The target is magnesium chelatase, the enzyme that inserts magnesium into a porphyrin ring during chlorophyll synthesis. This eukaryotic sequence may cover just one domain.

Target sequence: MKAFEPGLLAKANRGILYVDEVNLLDDHLVDILLDSAASGWNTVEREGVSIKHPARFVLVGSGNPEEGELRPQLLDRFGMHAEIKTVCDASTRFKVVEERLKFDRNPEKFLDKEYDNLEHIRSTIKKAQYLLPKVKLSYEFRLLISQVCSELNIEGLRGDIVVNRAAKAHAALNDNTVVGASDIMSIIVLCLRHRLRKDPLGSAVTSQDKILALFAEKFNDYITL

Starting nanobody: QVQLVESGGGLVQAGGSLRLSCGASGTILAFAFMGWYRQASGKQRELVASISILGSIKYADSVKGRFTISRDNAKNTVYLQMNSLKPEDTAVYYCKASRYTLSGRYDYWGQGTQVTVSS

A model of the two together, with the target as the first chain:
């Protein structure tokens, strides 16, 4: 390991570290990022000396899977995974481009216009953070979550733990102190989609559809649809 | 887009048997529930049998012991084996499949297949 620059991770402390094309990084570097994000500390070893500094951050990675893949073991260490699809509708494409051009022309003016919206989001997150320790997830729902993970053949317990935590956070974000089935439904795909084993039958069924079908089966008595 | 296509209906003598099948055409999706409903002339559509993706089964009381539902998840196909048919089983039989998305539940219905049981 060459010395990873400790200043970068120290600067990310108490913030968000965004890594573009994370799937193209050397696996060792990805390990360091994931270890630091999990522990809240970054350890750098050089010439037999170990140096620690605070590194409490949220790691956000992005990449194009066609250009390379993280090893399954590394990918599993990310809590959540989302697939971002290209917008196809011409009207929506126009709006996205127009907003980007407005931002590029005058970023400061754009951000000033969005100030109230950003402060609302910030206030909502702060309230949720305060409420989070008070949010309860029932024994029954924890069991049902683990049954879904078991039926999906997910290795290890990280999937179960992440769904538990994300469901509580979702409930807190919605000003609720008890996790409902709708909270779990809202986040379970993000938590589990990257942890699925390849189906040897070559099924064309998407991971989202499989996860939601098993969720619906297990939570059938609690779904108000 | 998903289309459900039923087959296997027809005319049969009382005491006979028929096997209905229903497959999804187009994009293959995971359906949490698949099943069969029927509607006799002048009556409301009623559940005949349903089967979940994990194999949990429900039957209407009127068909228990005579009808058997099964599904092939890999083919997105559901089957209804109907034995010991009675004239009161005469109806249009509809395939239903339910899919859950982040936007909600989506129910898909087939066009129906006529089953007629003669005395």
């Amino acid at each position: 390991m060459k010395a990873f620059e400790p200043g970068l991770l120290a600067k990310a402390n108490r913030g968000i570290l965004y890594v573009d094309e994370v799937n193209l990084l050397d696996d060792h570097l990805v390990d360091i990022l994931l270890d630091s994000a999990a522990s809240g500390w970054n350890t750098v070893e050089r010439e037999g000396v170990s140096i620690k500094h605070p590194a409490r951050f949220v790691l956000v990675g992005s990449g194009n899977p066609e250009e390379g893949e993280l090893r399954p073991q590394l990918l599993d260490r990310f809590g959540m995974h989302a697939e971002i699809k290209t917008v196809c509708d011409a009207s929506t494409r126009f709006k996205v481009v127009e907003e980007r051009l407005k931002f590029d022309r005058n970023p400061e003016k754009f951000l000033d216009k969005e100030y109230d919206n950003l402060e609302h989001i910030r206030s909502t997150i702060k309230k949720a953070q305060y409420l989070l320790p008070k949010v309860k997830l029932s024994y029954e729902f924890r069991l049902l979550i683990s049954q879904v993970c078991s039926e999906l053949n997910i290795e290890g317990l990280r999937g179960d733990i992440v769904v538990n935590r994300a469901a509580k956070a979702h409930a807190a974000l919605n000003d609720n102190t008890v996790v409902g089935a709708s909270d779990i439904m809202s986040i379970i795909v993000l938590c589990l989609r990257h942890r699925l084993r390849k189906d040897p039958l070559g099924s064309a069924v998407t991971s989202q559809d499989k996860i939601l079908a098993l969720f619906a089966e297990k939570f059938n008595d609690y779904i108000t649809l | 887009q998903v289309q459900l296509v039923e087959s296997g209906g027809g005319l049969v003598q009382a005491g006979g048997s028929l096997r209905l099948s229903c497959g999804a055409s187009g994009t293959i999706l995971a359906f949490a529930f698949m099943g069969w409903y029927r509607q006799a002339s002048g009556k409301q559509r009623e559940l005949v049998a349903s089967i979940s993706i994990l194999g949990s089964i429900k039957y209407a009381d009127s068909v228990k012991g005579r009808f058997t539902i099964s599904r092939d998840n890999a083919k997105n196909t559901v089957y209804l084996q109907m034995n010991s048919l009675k004239p009161e089983d005469t109806a249009v039989y509809y395939c239903k499949a339910s899919r859950y998305t982040l936007s909600g539940r989506y129910d898909y219905w087939g066009q129906g297949t006529q089953v007629t049981v003669s005395s």

The site is mostly helical. The target's acidic Asp209 and Glu217 flank the nonpolar Leu212, Ala213, Leu214 and Ala216, with Met185 and the C-terminal tail nearby. The nanobody meets this surface with all three binding loops, CDR1, CDR2 and CDR3.

Numbering is sequential along each chain, so any number above 119 belongs to the target. All structures and binding effects here are predicted by computation, and none is measured in a laboratory. Each round mutates the parent, the best design so far.

## Round 1: positions 28 and 52

Is Ile28Val + Ser52Asn an improvement on the parent?

Prediction: No, a large step backward. In the parent, Ile28 in CDR1 grazes the target's Ala204 and Val205, while Ser52 in CDR2 hydrogen-bonds to Glu217. Asparagine may not reproduce that bond, but the variant has no reliable placement, and neither mutation can be blamed alone.

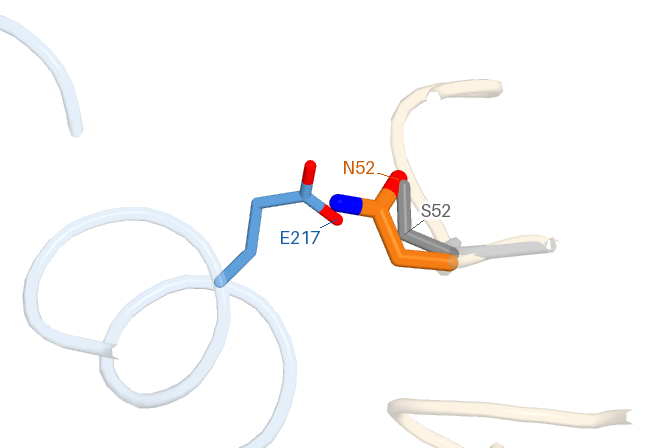
Ser52Asn overlaid on the parent's pose near Glu217, with the old side chain gray, the new one orange and the target blue. In every panel, a dashed line is a polar contact in that particular model; the text goes by what most predictions agree on, which may be fewer bonds.

## Round 2: positions 54 and 101

Is the effect of Leu54Tyr + Thr101Gly on affinity enhancing, neutral or detrimental?

Prediction: Strongly detrimental. Leu54 in CDR2 rests against the target's Glu151, Leu214 and Glu217, and Thr101 in CDR3 brushes Met185 and Leu212. With both replaced, no convincing complex emerges. A bulky ring may crowd the first position, and glycine may loosen the second.

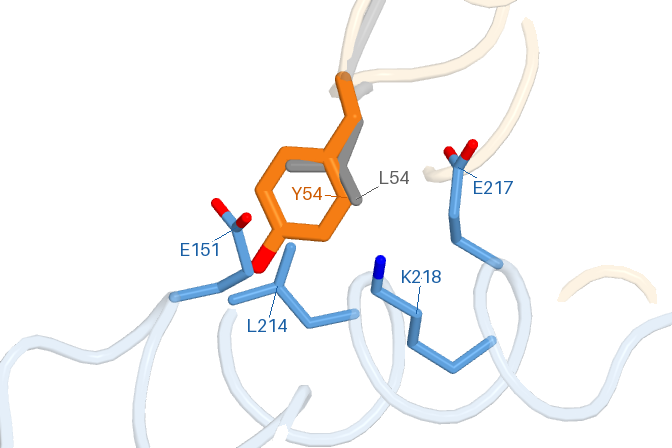
Leu54Tyr overlaid on the parent's pose, beside target Glu151, Leu214, Glu217 and Lys218.

## Round 3: position 54

Does Leu54Ser raise, lower or preserve binding?

Prediction: It raises it greatly, and this variant becomes the parent. Serine gives up leucine's packing but keeps the backbone hydrogen bond to the target's Glu217 and adds a side-chain bond to it. The binder's neighboring Ile53 also settles against Leu214. A small hydroxyl donor plausibly suits this acidic spot better than a hydrocarbon does.

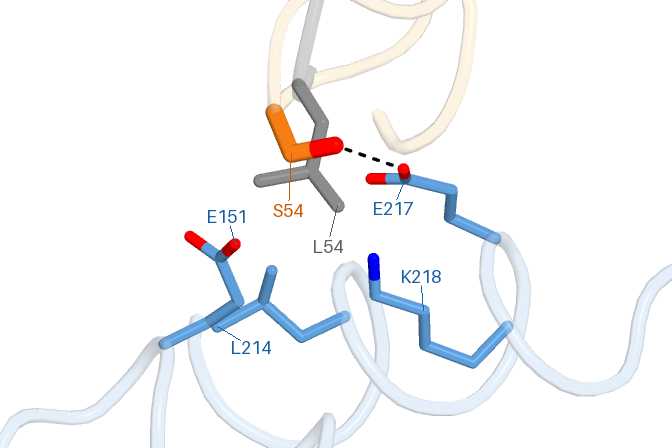
Leu54Ser beside target Glu151, Leu214, Glu217 and Lys218.

## Round 4: position 55

Does the Gly55Asp variant gain or lose affinity?

Prediction: It loses affinity. Neither residue at this CDR2 position makes lasting contact with the target, yet the binder's Ser54 loses its backbone bond to Glu217. Glycine may permit a turn that aspartate strains, or the added charge may be unwelcome near glutamate.

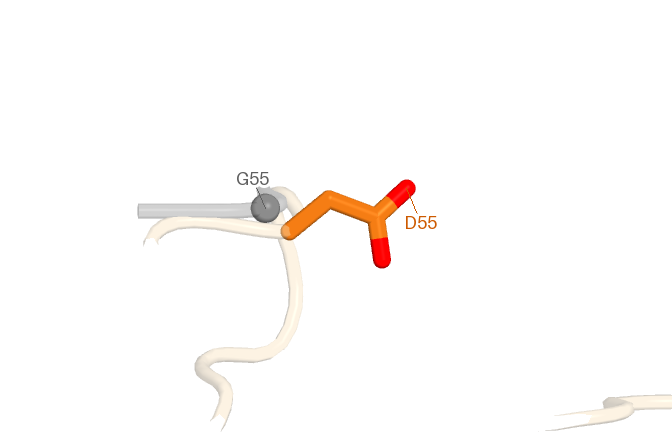
Gly55Asp, with no target residue close enough to draw.

## Round 5: position 101

Is binding lost, kept or gained with Thr101Gly?

Prediction: Binding declines sharply. Threonine's light touch on the target's Met185 and Leu212 gives way to an equally faint one on Asn220. Such marginal contacts do not explain the drop. Perhaps the branched threonine helps hold CDR3 in shape.

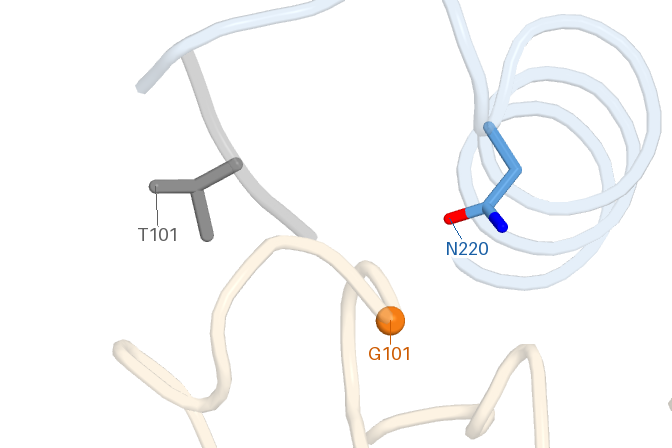
Thr101Gly near target Asn220, with the parent overlaid on the variant's pose.

## Round 6: positions 28 and 30

Does Ile28Val + Ala30Asn make a better, worse or equivalent binder?

Prediction: A worse binder. In CDR1, the shorter valine loses Ile28's packing against the target's Ala204. Asn30 keeps alanine's contact with Asp209, trades Val205 for Lys210 and hydrogen-bonds to the Thr206 backbone. The binder's Ser56 also gains a bond to Glu217. These polar gains may not repay the lost nonpolar packing.

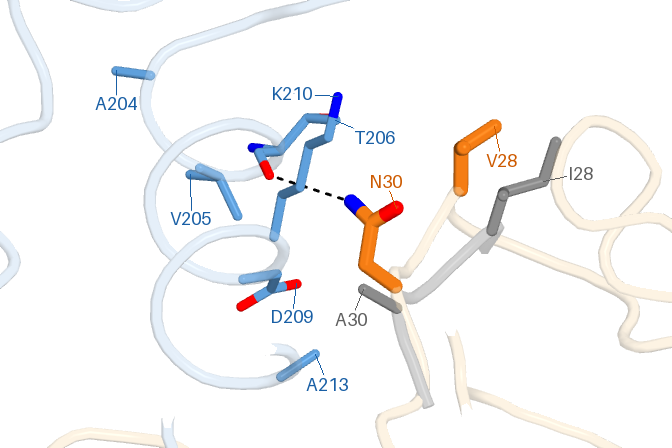
Ile28Val + Ala30Asn beside target Ala204, Val205, Thr206, Asp209, Lys210 and Ala213.

## Round 7: positions 54 and 56

Does Ser54Asp + Ser56Ile improve on the parent?

Prediction: No, it falls far behind. Ser54 hydrogen-bonds to the target's Glu217, which Ser56 only skims. The variant cannot be placed with confidence. Aspartate would swap a donor for a negative charge beside that glutamate, a likely penalty, though isoleucine may contribute too.

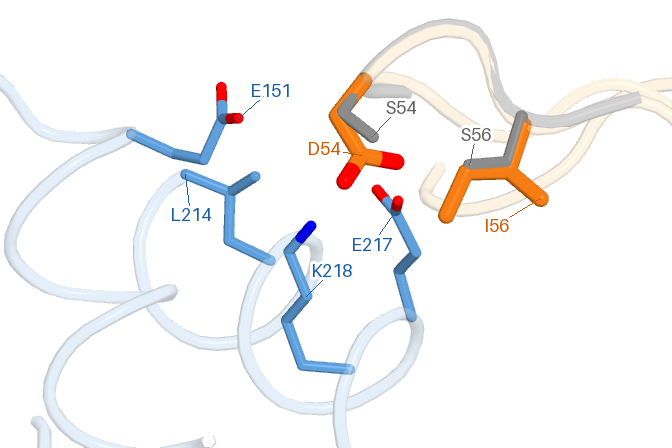
Ser54Asp + Ser56Ile overlaid on the parent's pose, beside target Glu151, Leu214, Glu217 and Lys218.

## Round 8: positions 54 and 100

How does Ser54Phe + Tyr100Asp rate for affinity: enhancing, neutral or detrimental?

Prediction: Highly detrimental. Phenylalanine lacks the hydroxyl that Ser54 offers the target's Glu217. In CDR3, aspartate replaces a ring lying against the nonpolar Ala216, Ile223 and Leu225. Either mismatch could explain why no dependable binding arrangement appears.

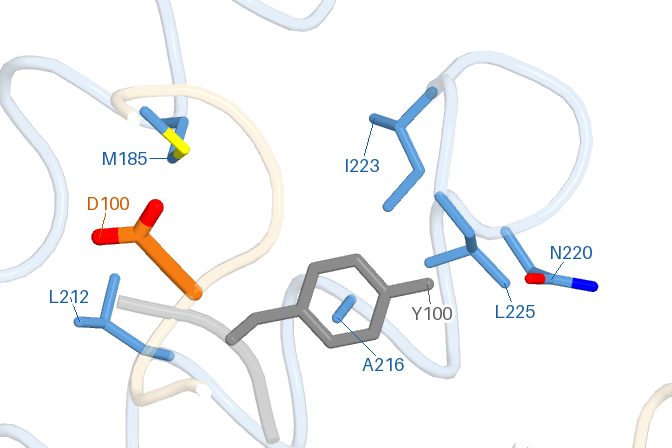
Tyr100Asp with target Met185, Leu212, Ala216, Asn220, Ile223 and Leu225.

## Round 9: positions 55 and 56

Is binding raised, lowered or preserved by Gly55Asp + Ser56Arg?

Prediction: It is lowered. Where Ser56 hardly reaches the target's Glu217, arginine forms a salt bridge, but it also approaches the positive Lys218. Asp55 again makes no stable contact, and Ser54 again loses its backbone bond. The salt bridge seems too little to offset those costs.

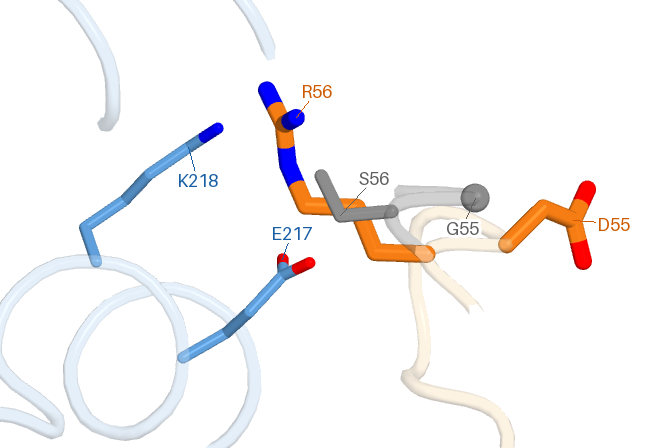
Gly55Asp + Ser56Arg near target Glu217 and Lys218.

## Round 10: position 28

Does Ile28Ala gain or lose affinity for the target?

Prediction: It loses a great deal. Ile28 leans on the target's Ala204, and trimming it to a methyl group leaves the nanobody's placement uncertain. That is a big effect for a small contact, so isoleucine may also support the shape of CDR1.

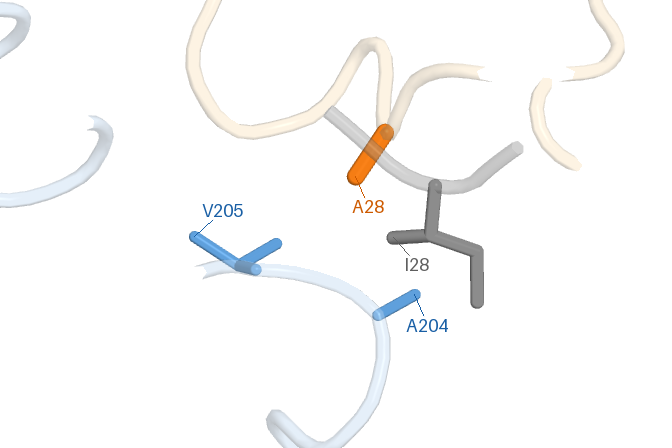
Ile28Ala with target Ala204 and Val205.

## Round 11: position 28

With Ile28Tyr, is binding lost, kept or gained?

Prediction: Binding falls steeply. An aromatic ring replaces the isoleucine beside the target's Ala204, and no trustworthy complex results. Since smaller and larger side chains both fare badly, this position appears to depend on isoleucine's particular shape.

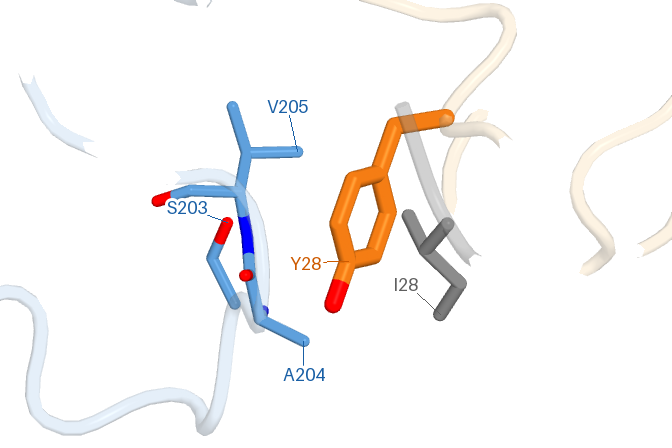
Ile28Tyr overlaid on the parent's pose, beside target Ser203, Ala204 and Val205.

## Round 12: positions 29 and 100

Is the Leu29Arg + Tyr100His variant a better, worse or equivalent binder?

Prediction: A worse one. In CDR1, Leu29 only brushes the target's Val205 and Asp209, whereas arginine forms a salt bridge with Asp209. His100 keeps tyrosine's contacts with Ala216 and Ile223 but loses Leu225, while the binder's Leu102 picks up Met185. The more polar histidine may suit this greasy patch less well, but the mutations' effects cannot be separated.

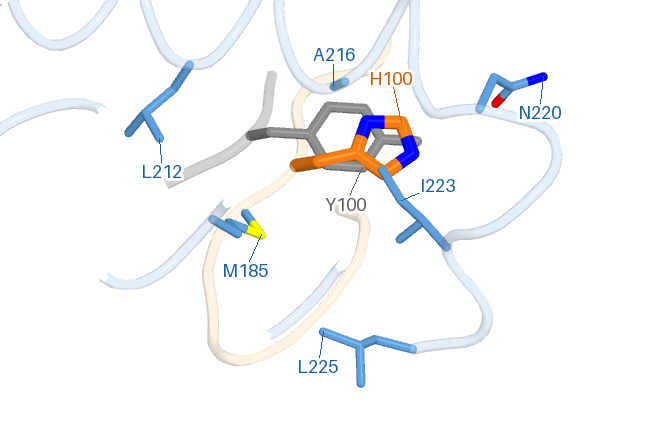
Tyr100His with target Met185, Leu212, Ala216, Asn220, Ile223 and Leu225.

## Round 13: positions 100 and 102

Is Tyr100Val + Leu102Tyr an improvement on the parent?

Prediction: Yes, an improvement, and both mutations join Leu54Ser in the new parent. Val100 keeps the target's Ala216 and gains Met185, releasing Ile223 and Leu225. Where Leu102 rests only on Leu212, tyrosine also reaches Met185, Val189 and Gln208 and hydrogen-bonds to the Met185 backbone. Elsewhere in the binder, Ser54 gains contact with Glu151, and Arg105 leaves Leu225.

In effect, CDR3 shifts its aromatic ring from the target's tail to the helices, where both ring and hydroxyl find partners. The smaller valine may make room, so the credit belongs to the pair.

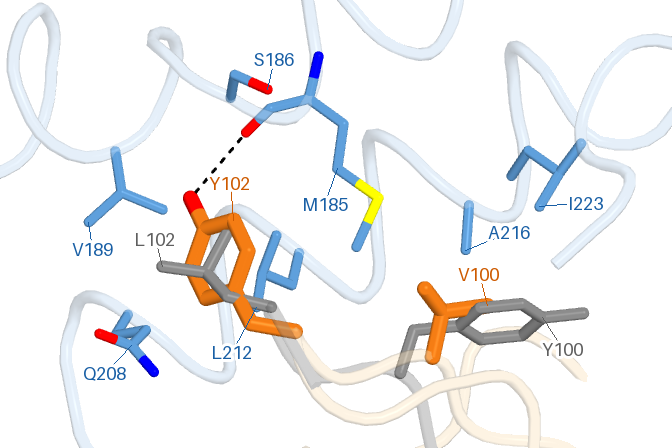
Tyr100Val + Leu102Tyr with target Met185, Ser186, Val189, Gln208, Leu212, Ala216 and Ile223.

## Round 14: positions 53 and 104

Is Ile53Asp + Gly104Pro enhancing, neutral or detrimental to affinity?

Prediction: Severely detrimental. Ile53 in CDR2 covers the target's Ala213, Leu214 and Glu217, while Gly104 in CDR3 just grazes Leu225. The variant finds no well-defined position. Aspartate would bring charge to a nonpolar patch beside a glutamate, and proline may distort CDR3.

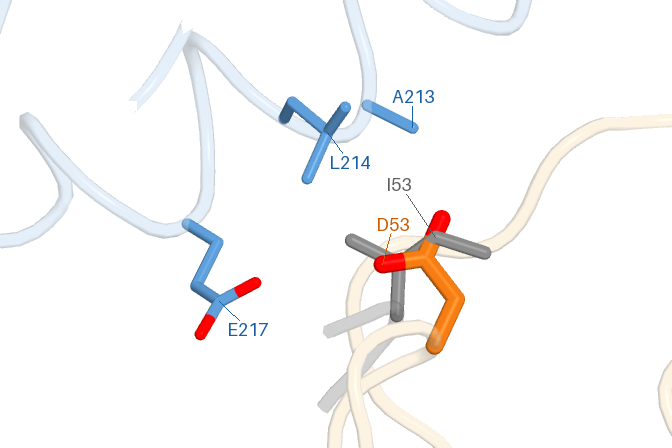
Ile53Asp overlaid on the parent's pose, beside target Ala213, Leu214 and Glu217.

## Round 15: position 30

Does Ala30Thr raise, lower or preserve binding?

Prediction: It roughly preserves it, so the parent keeps alanine. Threonine retains the contact with the target's Asp209 and adds Ala213, and the binder's Arg105 regains Leu225. There seems to be room for a slightly larger side chain, with no clear reward.

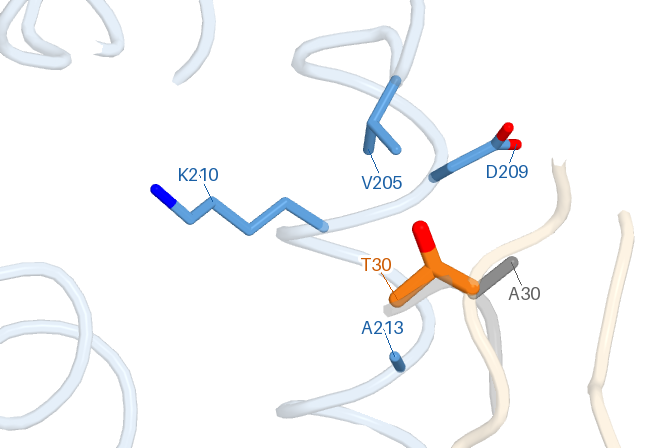
Ala30Thr beside target Val205, Asp209, Lys210 and Ala213.

## Round 16: positions 31 and 102

Does the Phe31Tyr + Tyr102Ile variant gain or lose affinity?

Prediction: It loses heavily. Phe31 in CDR1 scarcely meets the target's Ala213, whereas Tyr102 nestles among Met185, Val189, Gln208 and Leu212. The variant's placement is unreliable. Isoleucine lacks tyrosine's reach and hydroxyl, a plausible cause, although Tyr31 could also disturb its own loop.

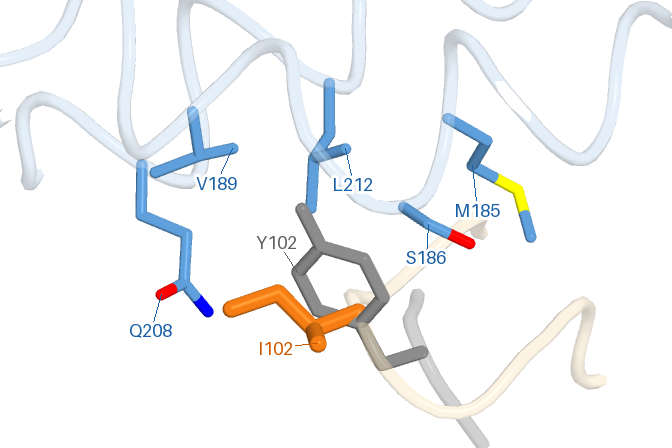
Tyr102Ile with target Met185, Ser186, Val189, Gln208 and Leu212.

## Round 17: position 99

Is binding lost, kept or gained with Arg99Asn?

Prediction: Binding declines. Arg99 in CDR3 forms a salt bridge with the target's Asp209, while the shorter, neutral asparagine finds no lasting partner. The binder's Tyr102 also loses its bond to the Met185 backbone and its contact with Gln208, suggesting that the bridge helps position the loop.

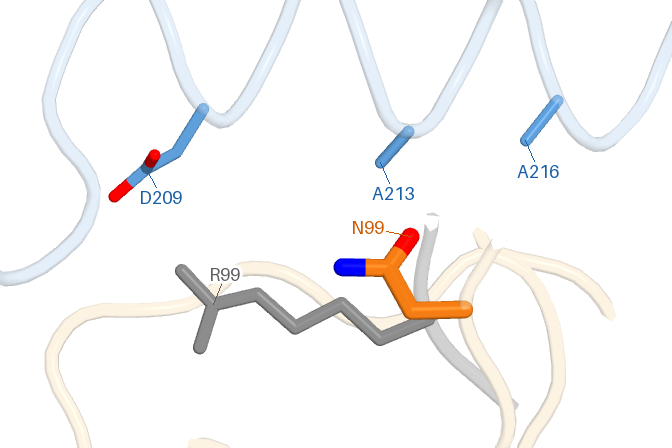
Arg99Asn near target Asp209, Ala213 and Ala216.

## What this target wants

The best design carries Leu54Ser + Tyr100Val + Leu102Tyr. It has a confidently modelled interface and is predicted to bind far better than the start.

Final sequence: QVQLVESGGGLVQAGGSLRLSCGASGTILAFAFMGWYRQASGKQRELVASISISGSIKYADSVKGRFTISRDNAKNTVYLQMNSLKPEDTAVYYCKASRVTYSGRYDYWGQGTQVTVSS

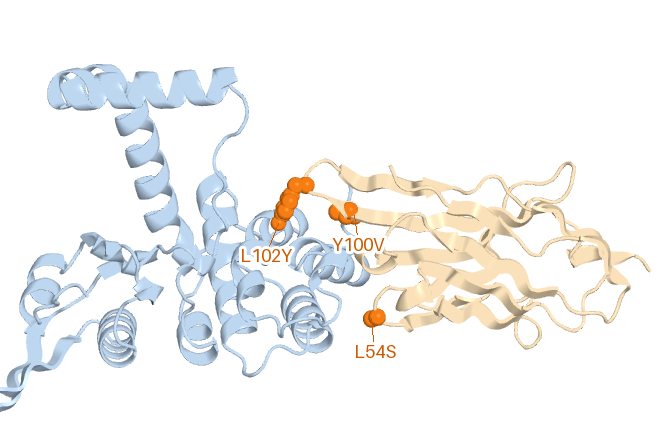
The final complex, with the target pale blue, the binder pale orange and the side chains that differ from the start as orange spheres.

In CDR2, the predictions favor small hydrogen-bond donors, Ser52 and Ser54, around the target's Glu217, with a nonpolar Ile53 against the helix and glycine at 55. In CDR3, they favor a long, positive Arg99 opposite Asp209, threonine at 101, and a compact Val100 paired with an aromatic Tyr102 that reaches the Met185 backbone. In CDR1, they favor isoleucine at 28 and accept alanine or threonine at 30.

They disfavor resizing Ile28, putting glycine at 101 and removing the Arg99 salt bridge. Variants with aspartate at 53, 54, 55 or 100, or an aromatic ring at 54, also fare worse, though most carry a second mutation. Extra contacts alone are no guarantee: the variants with new salt bridges from positions 29 and 56 both lose an existing contact, and both are predicted to bind less well.